Biochemist: The target is a probable nicotinate-nucleotide adenylyltransferase from Alphaproteobacteria: MRVGLLGGSFNPPHEGHLHVADTARNALGLHKVVWLVSPQNPLKGTVETAPQADRISAVRRLARPPVNAVTGIEADLGSPYTVDTLAWLRRRWPSVRFFWLMGSDNLMGLTRWRRWRDLPRLVEVAVAPRPGSSVRGRLAPGGRLLARSGRARFLEAPFNMASSTKLRERAKARL

The starting design is a 66-residue minibinder: MAVTLEDLERRFGPYLIELIIFLHAIGEDPAREAFSDPENRERFLRYAREGRVDEFVAELRAARRR

In silico complex, binder last:
Amino acid sequence: MRVGLLGGSFNPPHEGHLHVADTARNALGLHKVVWLVSPQNPLKGTVETAPQADRISAVRRLARPPVNAVTGIEADLGSPYTVDTLAWLRRRWPSVRFFWLMGSDNLMGLTRWRRWRDLPRLVEVAVAPRPGSSVRGRLAPGGRLLARSGRARFLEAPFNMASSTKLRERAKARL
Amino acid sequence: MAVTLEDLERRFGPYLIELIIFLHAIGEDPAREAFSDPENRERFLRYAREGRVDEFVAELRAARRR
């Protein structure tokens, strides 16, 4: 069984998140994608971040079952750190192949994670290309670690980073 | 017979991930206790099909707080 894990605040969830999930699901043959909705940050209140329940509902409307699952239980794990959740999953469910899903735009921030160097040791990683960040993200310290690990896959998008408008304009110019 | 994790994994097959989420939230012993009731197994499947396992977790926690 192959399962993708997509973490985020989803405030709100948008088509960029779906692009990461769909690109990875198709390229890797994932049975399911789990959307991990971050807990409410008490220091920021509801002005900056909608209540978690509202964000979960929004993800559920965007990412349909049964191929998508949505949860906000990360706060109930006794640890706020993603690497601890991943270690538990690997230990308890060794027959499941978990893939941490991320866009190339998020590679710059990977070094801010606690024990971020452990990520490719705990799970396989799939990086979906995002406009303007595929090269920059891959050259960042997080991207270089993932590339050297042998446990990360840098995916190809269904369509190139060139906009569909630019492609249509170029096609018209040839006529 | 006591409900084992292996029996739950076999029974919930397509919803193994939803079961993992549930076990992580509730704990393994409370989950086995809850699933000794066939009605709770049917409720789990309904919530899992709809992608609403978090709502089932919340309902069970509320019932336990009294």
């Amino acid at each position: 069984m192959r399962v993708g894990l997509l973490g985020g605040s989803f405030n709100p969830p948008h088509e960029g998140h779906l692009h990461v999930a769909d690109t990875a699901r198709n390229a890797l043959g994932l049975h399911k994608v789990v959307w991990l909705v971050s807990p409410q940050n008490p220091l920021k209140g509801t002005v900056e971040t909608a209540p978690q329940a509202d964000r979960i509902s929004a993800v559920r409307r965007l990412a349909r079952p049964p191929v998508n699952a949505v949860t906000g239980i990360e706060a109930d794990l006794g640890s706020p750190y993603t690497v601890d959740t991943l270690a538990w999953l690997r230990r308890r469910w060794p027959s499941v192949r978990f893939f941490w899903l991320m866009g190339s735009d998020n590679l710059m921030g990977l070094t801010r994670w606690r024990r971020w160097r452990d990520l490719p040791r705990l799970v396989e990683v799939a990086v979906a290309p995002r406009p303007g960040s595929s090269v920059r993200g891959r050259l960042a310290p997080g991207g270089r670690l993932l590339a050297r690990s042998g446990r990360a896959r840098f995916l190809e998008a269904p369509f190139n980073m060139a906009s569909s408008t630019k492609l249509r304009e170029r096609a018209k110019a040839r006529l | 017979m006591a409900v084992t994790l292996e029996d739950l994994e076999r029974r919930f097959g397509p919803y193994l991930i939803e079961l993992i989420i549930f076990l992580h939230a509730i704990g393994e012993d409370p989950a086995r206790e809850a699933f000794s009731d066939p009605e709770n197994r049917e409720r789990f499947l309904r919530y899992a099909r709809e992608g609403r396992v978090d709502e089932f977790v919340a309902e069970l926690r509320a019932a336990r707080r009294r």

How does it sit?

Structural biologist: It has no reliably predicted placement. All structures here, and all verdicts on whether binding rises, falls or holds, are computed rather than measured.

Biochemist: What does P14Y+L16F+H24R do to the binder?

Structural biologist: The old residues have no dependable contacts. This variant is predicted to strengthen binding and becomes the incumbent. Loop residue Y14 hydrogen-bonds to the target backbone at H31, K32 and P66. On helix 2, F16 nestles against target M1, V3, W93 and F98, while R24 reaches target I73 and D76. The larger side chains may anchor the binder together.

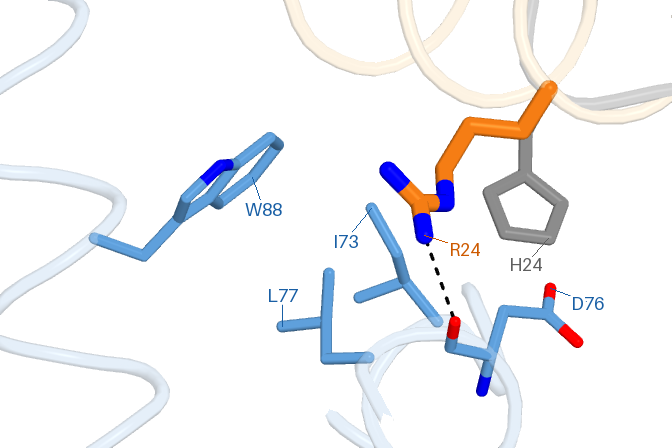
H24R near target I73 and D76, with the old binder overlaid on the new pose: old side chain gray, new orange, target residues blue. These views use one predicted model apiece and draw its polar contacts as dashes; a bond that most other predictions lack is treated as absent in the text.

Biochemist: And I17M+I20A?

Structural biologist: I17 lies against target V34, A69 and T71, and I20 against target I73, W88 and W93. Predicted binding strengthens greatly, giving a new incumbent. M17 adds W93 to its contacts, while A20 keeps only W93. Less bulk at 20 may let the helix settle, though methionine could also contribute.

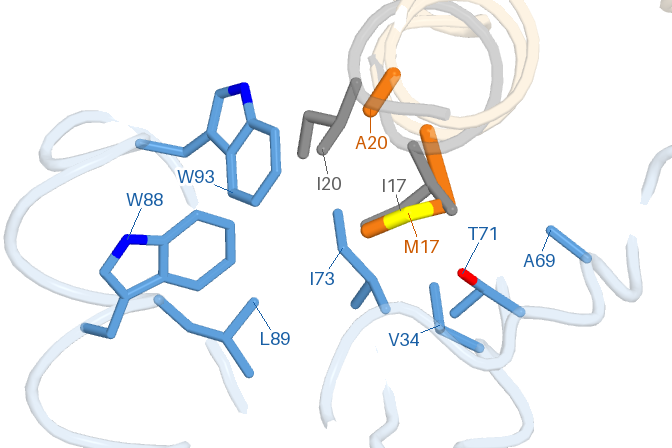
I17M+I20A among target V34, T71 and W93.

Biochemist: What about Y15I+F16I+A20V?

Structural biologist: Y15 touches target P66, F16 fills its hydrophobic patch, and A20 meets target W93. Binding is predicted to weaken sharply, with no dependable placement. Three beta-branched side chains may fit this surface poorly.

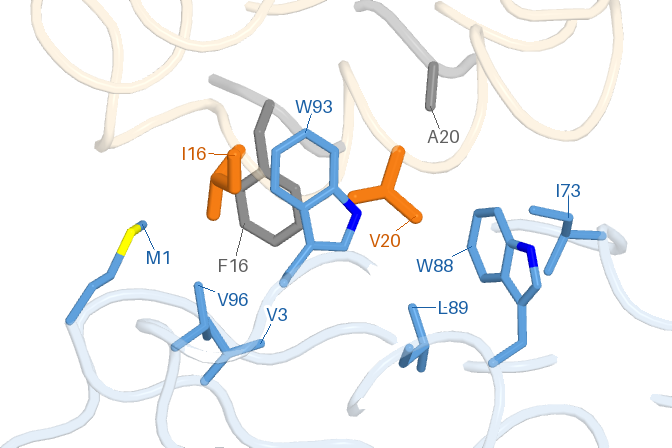
F16I+A20V near target M1, V3 and W93.

Biochemist: Y14G+F16P+A20L?

Structural biologist: Y14 hydrogen-bonds to the target backbone, while F16 and A20 share target W93. The model predicts far weaker binding and cannot place the binder. Two aromatic rings disappear, and proline may distort helix 2.

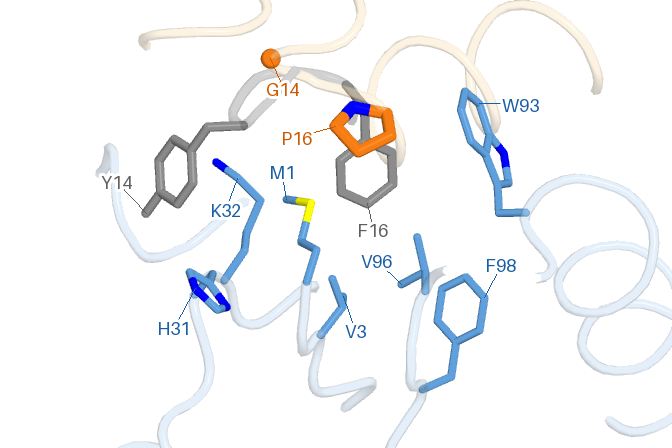
F16P+Y14G near target H31, K32 and W93.

Biochemist: How does A20R+I21L+R49L fare?

Structural biologist: A20 touches target W93, I21 touches target T71, and R49 grazes target P65 and P66. Predicted binding drops steeply, and the pose becomes uncertain. A long, charged arginine may be hard to accommodate at 20.

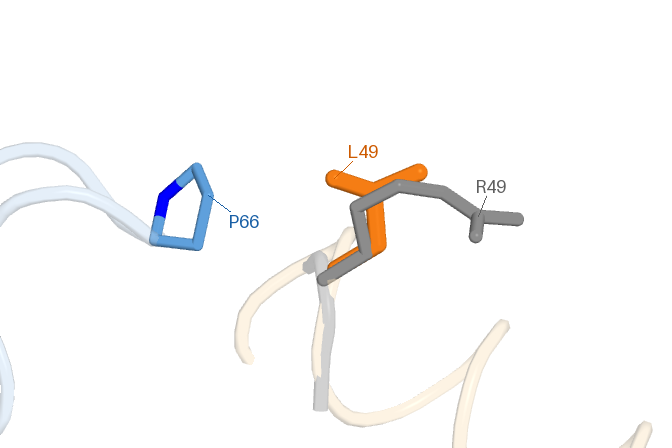
R49L beside target P66, overlaid on the incumbent's pose.

Biochemist: What happens with Y14P+F16L?

Structural biologist: Y14 contacts target H31, K32 and P66, and F16 contacts target M1, V3, W93 and F98. Binding is predicted to stay about level, so the incumbent remains. The pose shifts: P14 has just a backbone hydrogen bond to K32, and L16 retains M1 and W93. Binder M17 trades target A69 and W93 for V3, R24 loses target I73, and binder E9 gains a hydrogen bond to W93. That rearrangement may compensate for the missing rings.

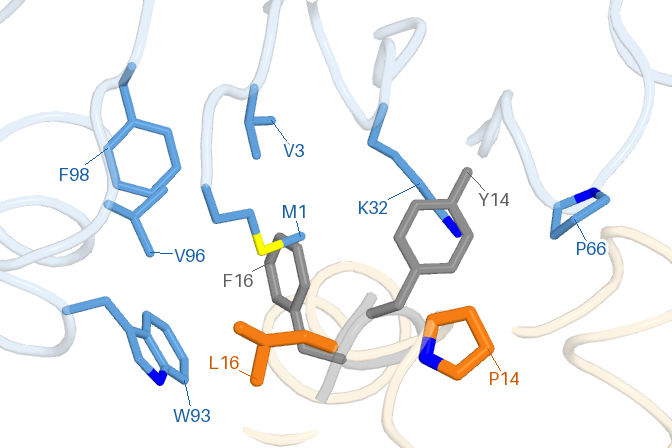
F16L+Y14P near target M1, K32 and W93.

Biochemist: And F16L+E18I+R24I?

Structural biologist: F16 occupies the hydrophobic patch, while E18 and R24 form salt bridges with target K32 and D76, respectively. This is predicted to weaken binding severely, leaving no trustworthy pose. Since L16 is tolerated alongside P14, the lost charges are likelier causes.

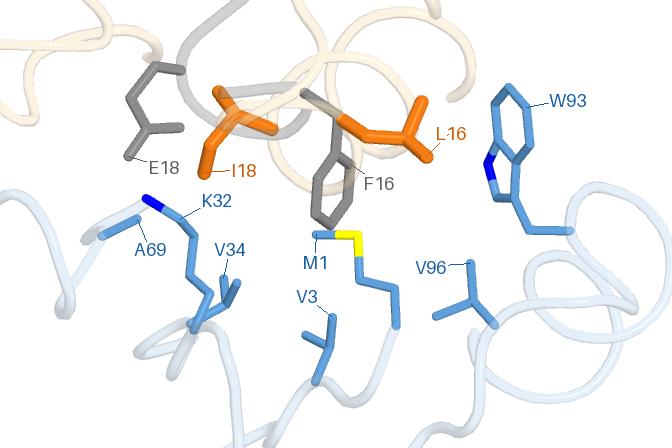
F16L+E18I near target V3, K32 and W93.

Biochemist: Y14N+E18R?

Structural biologist: Both original residues engage target K32, Y14 partly through its backbone and E18 by charge. Much weaker binding is predicted, without a settled placement. Arginine at 18 would plausibly repel that lysine.

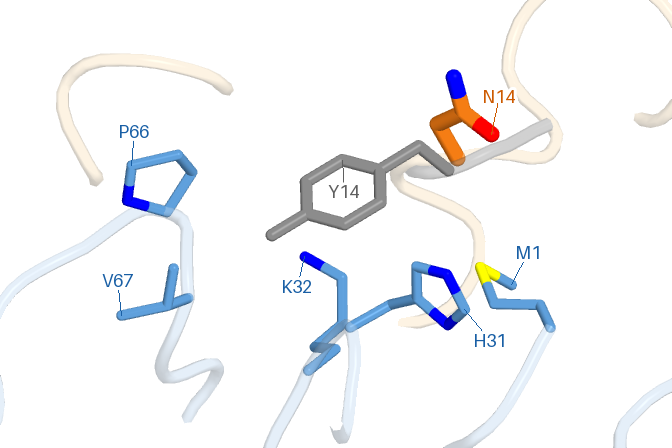
Y14N near target H31, K32 and P66, overlaid on the incumbent's pose.

Biochemist: What about M17I+I21E+R49M?

Structural biologist: M17 contacts target V34, A69, T71 and W93, I21 leans on T71, and R49 brushes target P65 and P66. The variant is predicted to strengthen binding and takes over as incumbent. I17 and M49 keep their predecessors' contacts, whereas E21 adds hydrogen bonds to T71 and the backbone of target G72. Binder F16 also gains target V96, and binder D54 gains target R60. The hydrogen bonds are a plausible, though not isolated, cause.

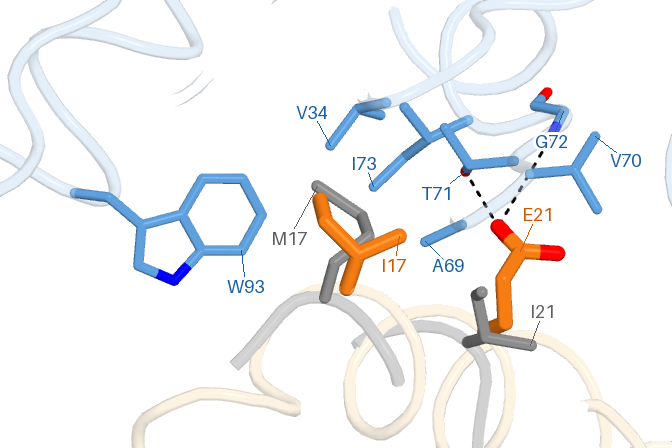
M17I+I21E near target V34, T71 and G72.

Biochemist: E18D+A48V+D54R?

Structural biologist: E18 pairs with target K32, A48 skims target P66, and D54 pairs with target R60. Predicted binding falls heavily, and no clear pose emerges. Aspartate may be too short at 18, and R54 would face a like charge.

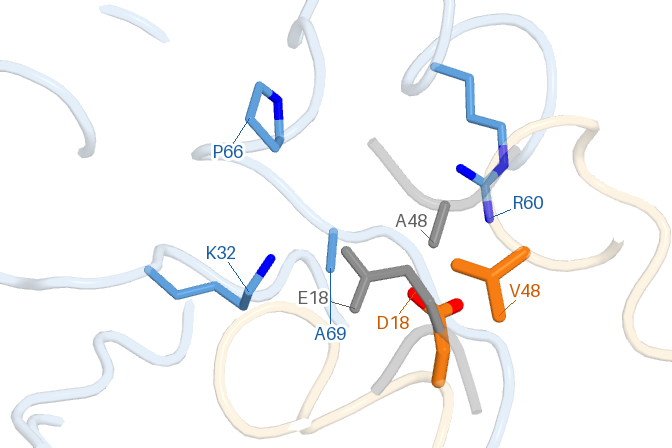
E18D+A48V near target K32 and P66.

Biochemist: How about E9D+F16Y+A48L?

Structural biologist: E9, on helix 1, forms a salt bridge with target R92. F16 sits in the hydrophobic patch, and A48 lightly meets target P66. Binding is predicted to weaken greatly, with the placement unresolved. A shorter acid, a hydroxyl among nonpolar groups or added bulk could each be responsible.

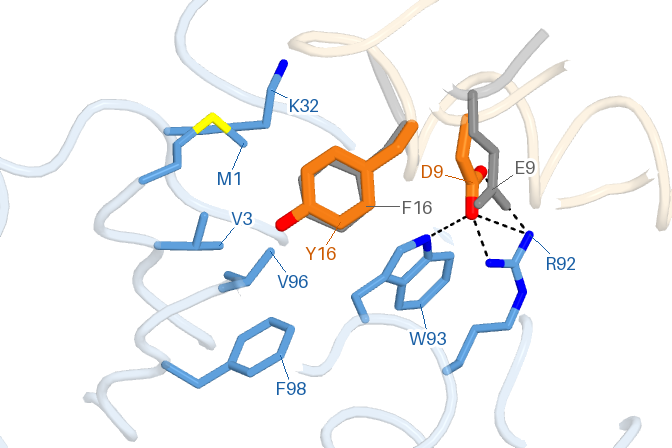
F16Y+E9D near target R92, W93 and F98.

Biochemist: And E21K+R24S+E50L?

Structural biologist: E21 hydrogen-bonds to target T71 and G72, R24 pairs with target D76, and E50 grazes target P65. The prediction is a large loss of binding and no reliable pose. Lysine cannot accept glutamate's hydrogen bonds, and serine cannot replace the salt bridge.

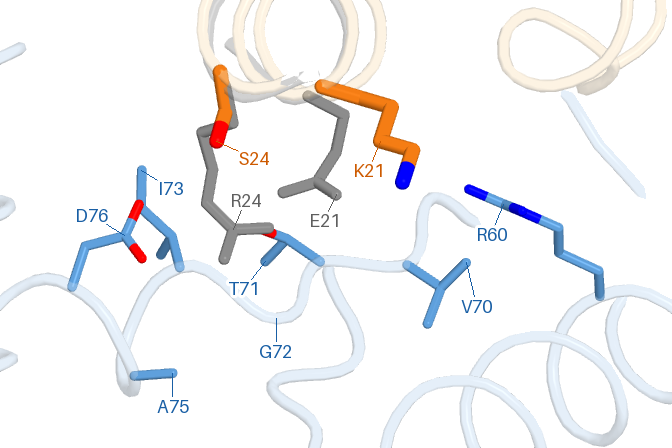
R24S+E21K near target T71, G72 and D76, overlaid on the incumbent's pose.

Biochemist: What does E9Y+Y15K+E21L do?

Structural biologist: E9 pairs with target R92, Y15 rests on target P66, and E21 bonds to target T71 and G72. It is predicted to weaken binding drastically, leaving the position uncertain. Losing both acids and the ring against proline may add up.

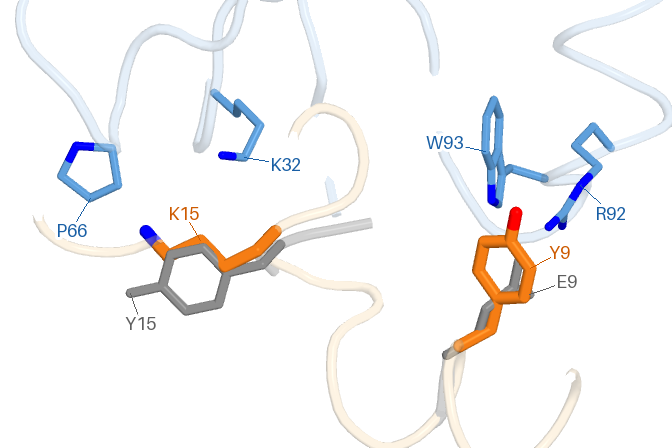
E9Y+Y15K near target P66 and R92, overlaid on the incumbent's pose.

Biochemist: E9Q+A48G?

Structural biologist: E9 has its salt bridge to target R92, and A48 only brushes target P66. Predicted binding is much weaker, with no convincing placement. Glutamine keeps the length but not the charge, although glycine could also loosen helix 4.

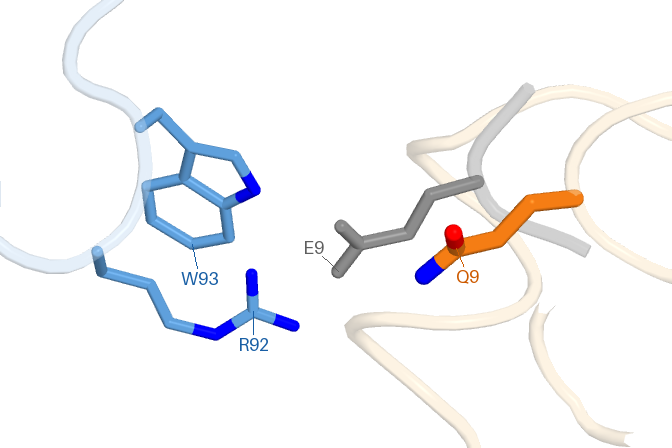
E9Q near target R92 and W93, overlaid on the incumbent's pose.

Biochemist: What about E18I+E21D?

Structural biologist: E18 pairs with target K32, and E21 reaches target T71 and G72. Binding is predicted to weaken markedly, and the pose is undetermined. Isoleucine cannot form the salt bridge, and aspartate may fall short of the hydrogen-bond partners.

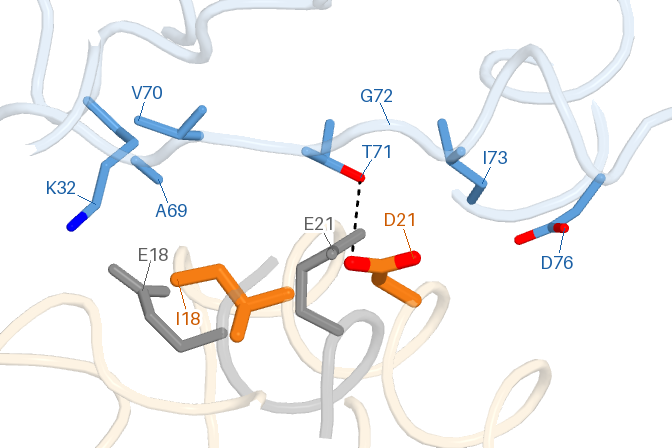
E21D+E18I near target K32, T71 and G72.

Biochemist: And Y14F+F16W+R24E?

Structural biologist: Y14 bonds to the target backbone, F16 covers the hydrophobic patch, and R24 pairs with target D76. The model expects far weaker binding and finds no firm placement. E24 would probably repel D76, so the ring changes cannot be judged separately.

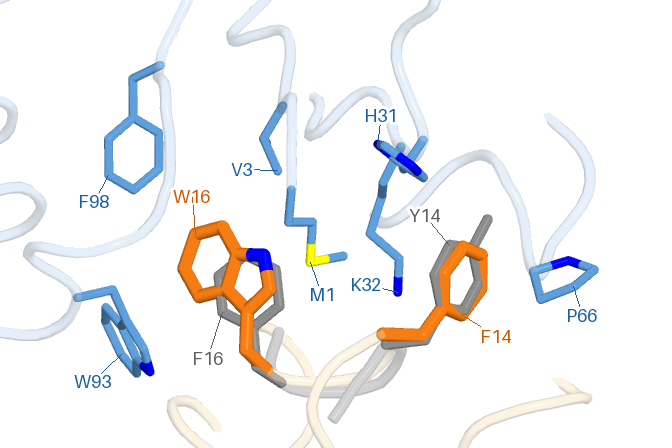
F16W+Y14F near target H31, P66 and W93.

Biochemist: F16I+E18R+R24Y?

Structural biologist: F16 touches target W93 and its neighbors, while E18 and R24 pair with target K32 and D76. A steep decline in binding is predicted, without a credible pose. Giving up both salt bridges probably contributes.

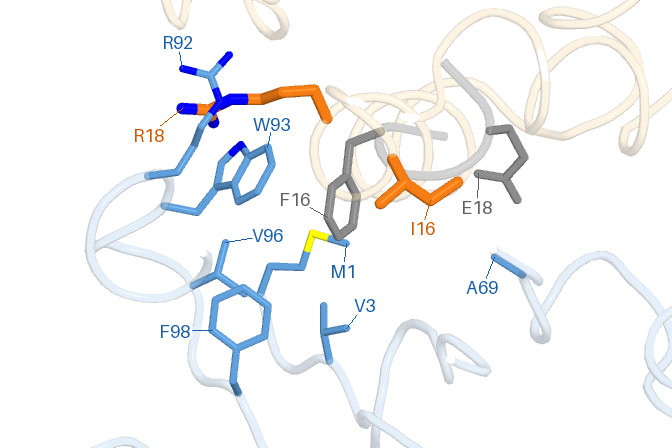
F16I+E18R near target V3, W93 and F98.

Biochemist: How does I17M+E18D+E21Q fare?

Structural biologist: I17 contacts target V34, A69, T71 and W93, E18 pairs with target K32, and E21 bonds to target T71 and G72. This is predicted to weaken binding greatly, and the placement becomes unreliable. M17 is tolerated in an earlier incumbent, which points toward the shortened acid at 18 or the neutralized one at 21.

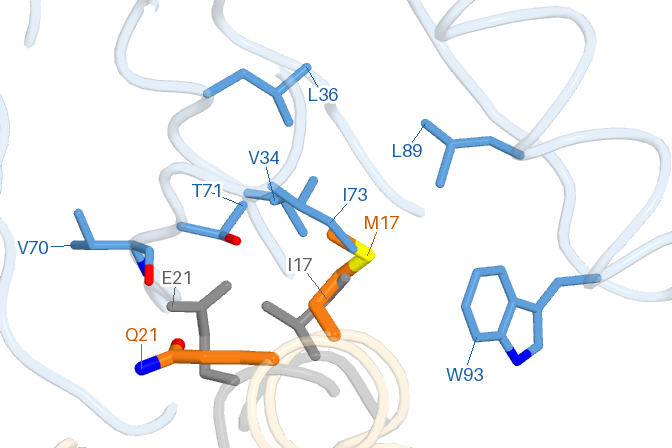
I17M+E21Q near target V34, T71 and W93.

Biochemist: Which design is best overall?

Structural biologist: The incumbent carrying P14Y+L16F+I20A+I21E+H24R+R49M relative to the start, with a confidently modelled interface and far stronger predicted binding: MAVTLEDLERRFGYYFIELAEFLRAIGEDPAREAFSDPENRERFLRYAMEGRVDEFVAELRAARRR

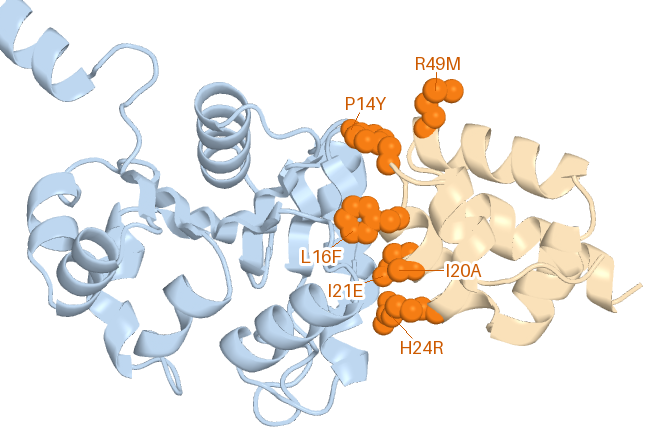
The final complex, with the target pale blue, the binder pale orange and side chains that differ from the start as orange spheres.

Biochemist: What does this target want from a binder?

Structural biologist: The predictions favor a hydrophobic center around target W93, made of binder F16, isoleucine or methionine at 17, and a small alanine at 20. Beside it, binder Y14 bonds to the target backbone and Y15 covers target P66, although proline at 14 with leucine at 16 does about as well as the two rings.

Around that center, they favor matched polar partners: binder E9 with target R92, E18 with target K32, R24 with target D76, D54 with target R60, and E21 hydrogen-bonding to target T71 and G72. Because the mutations come in groups, each individual preference is an inference. Still, the predictions argue against proline within helix 2, bulk at 20, and shortening, neutralizing or reversing those charged side chains.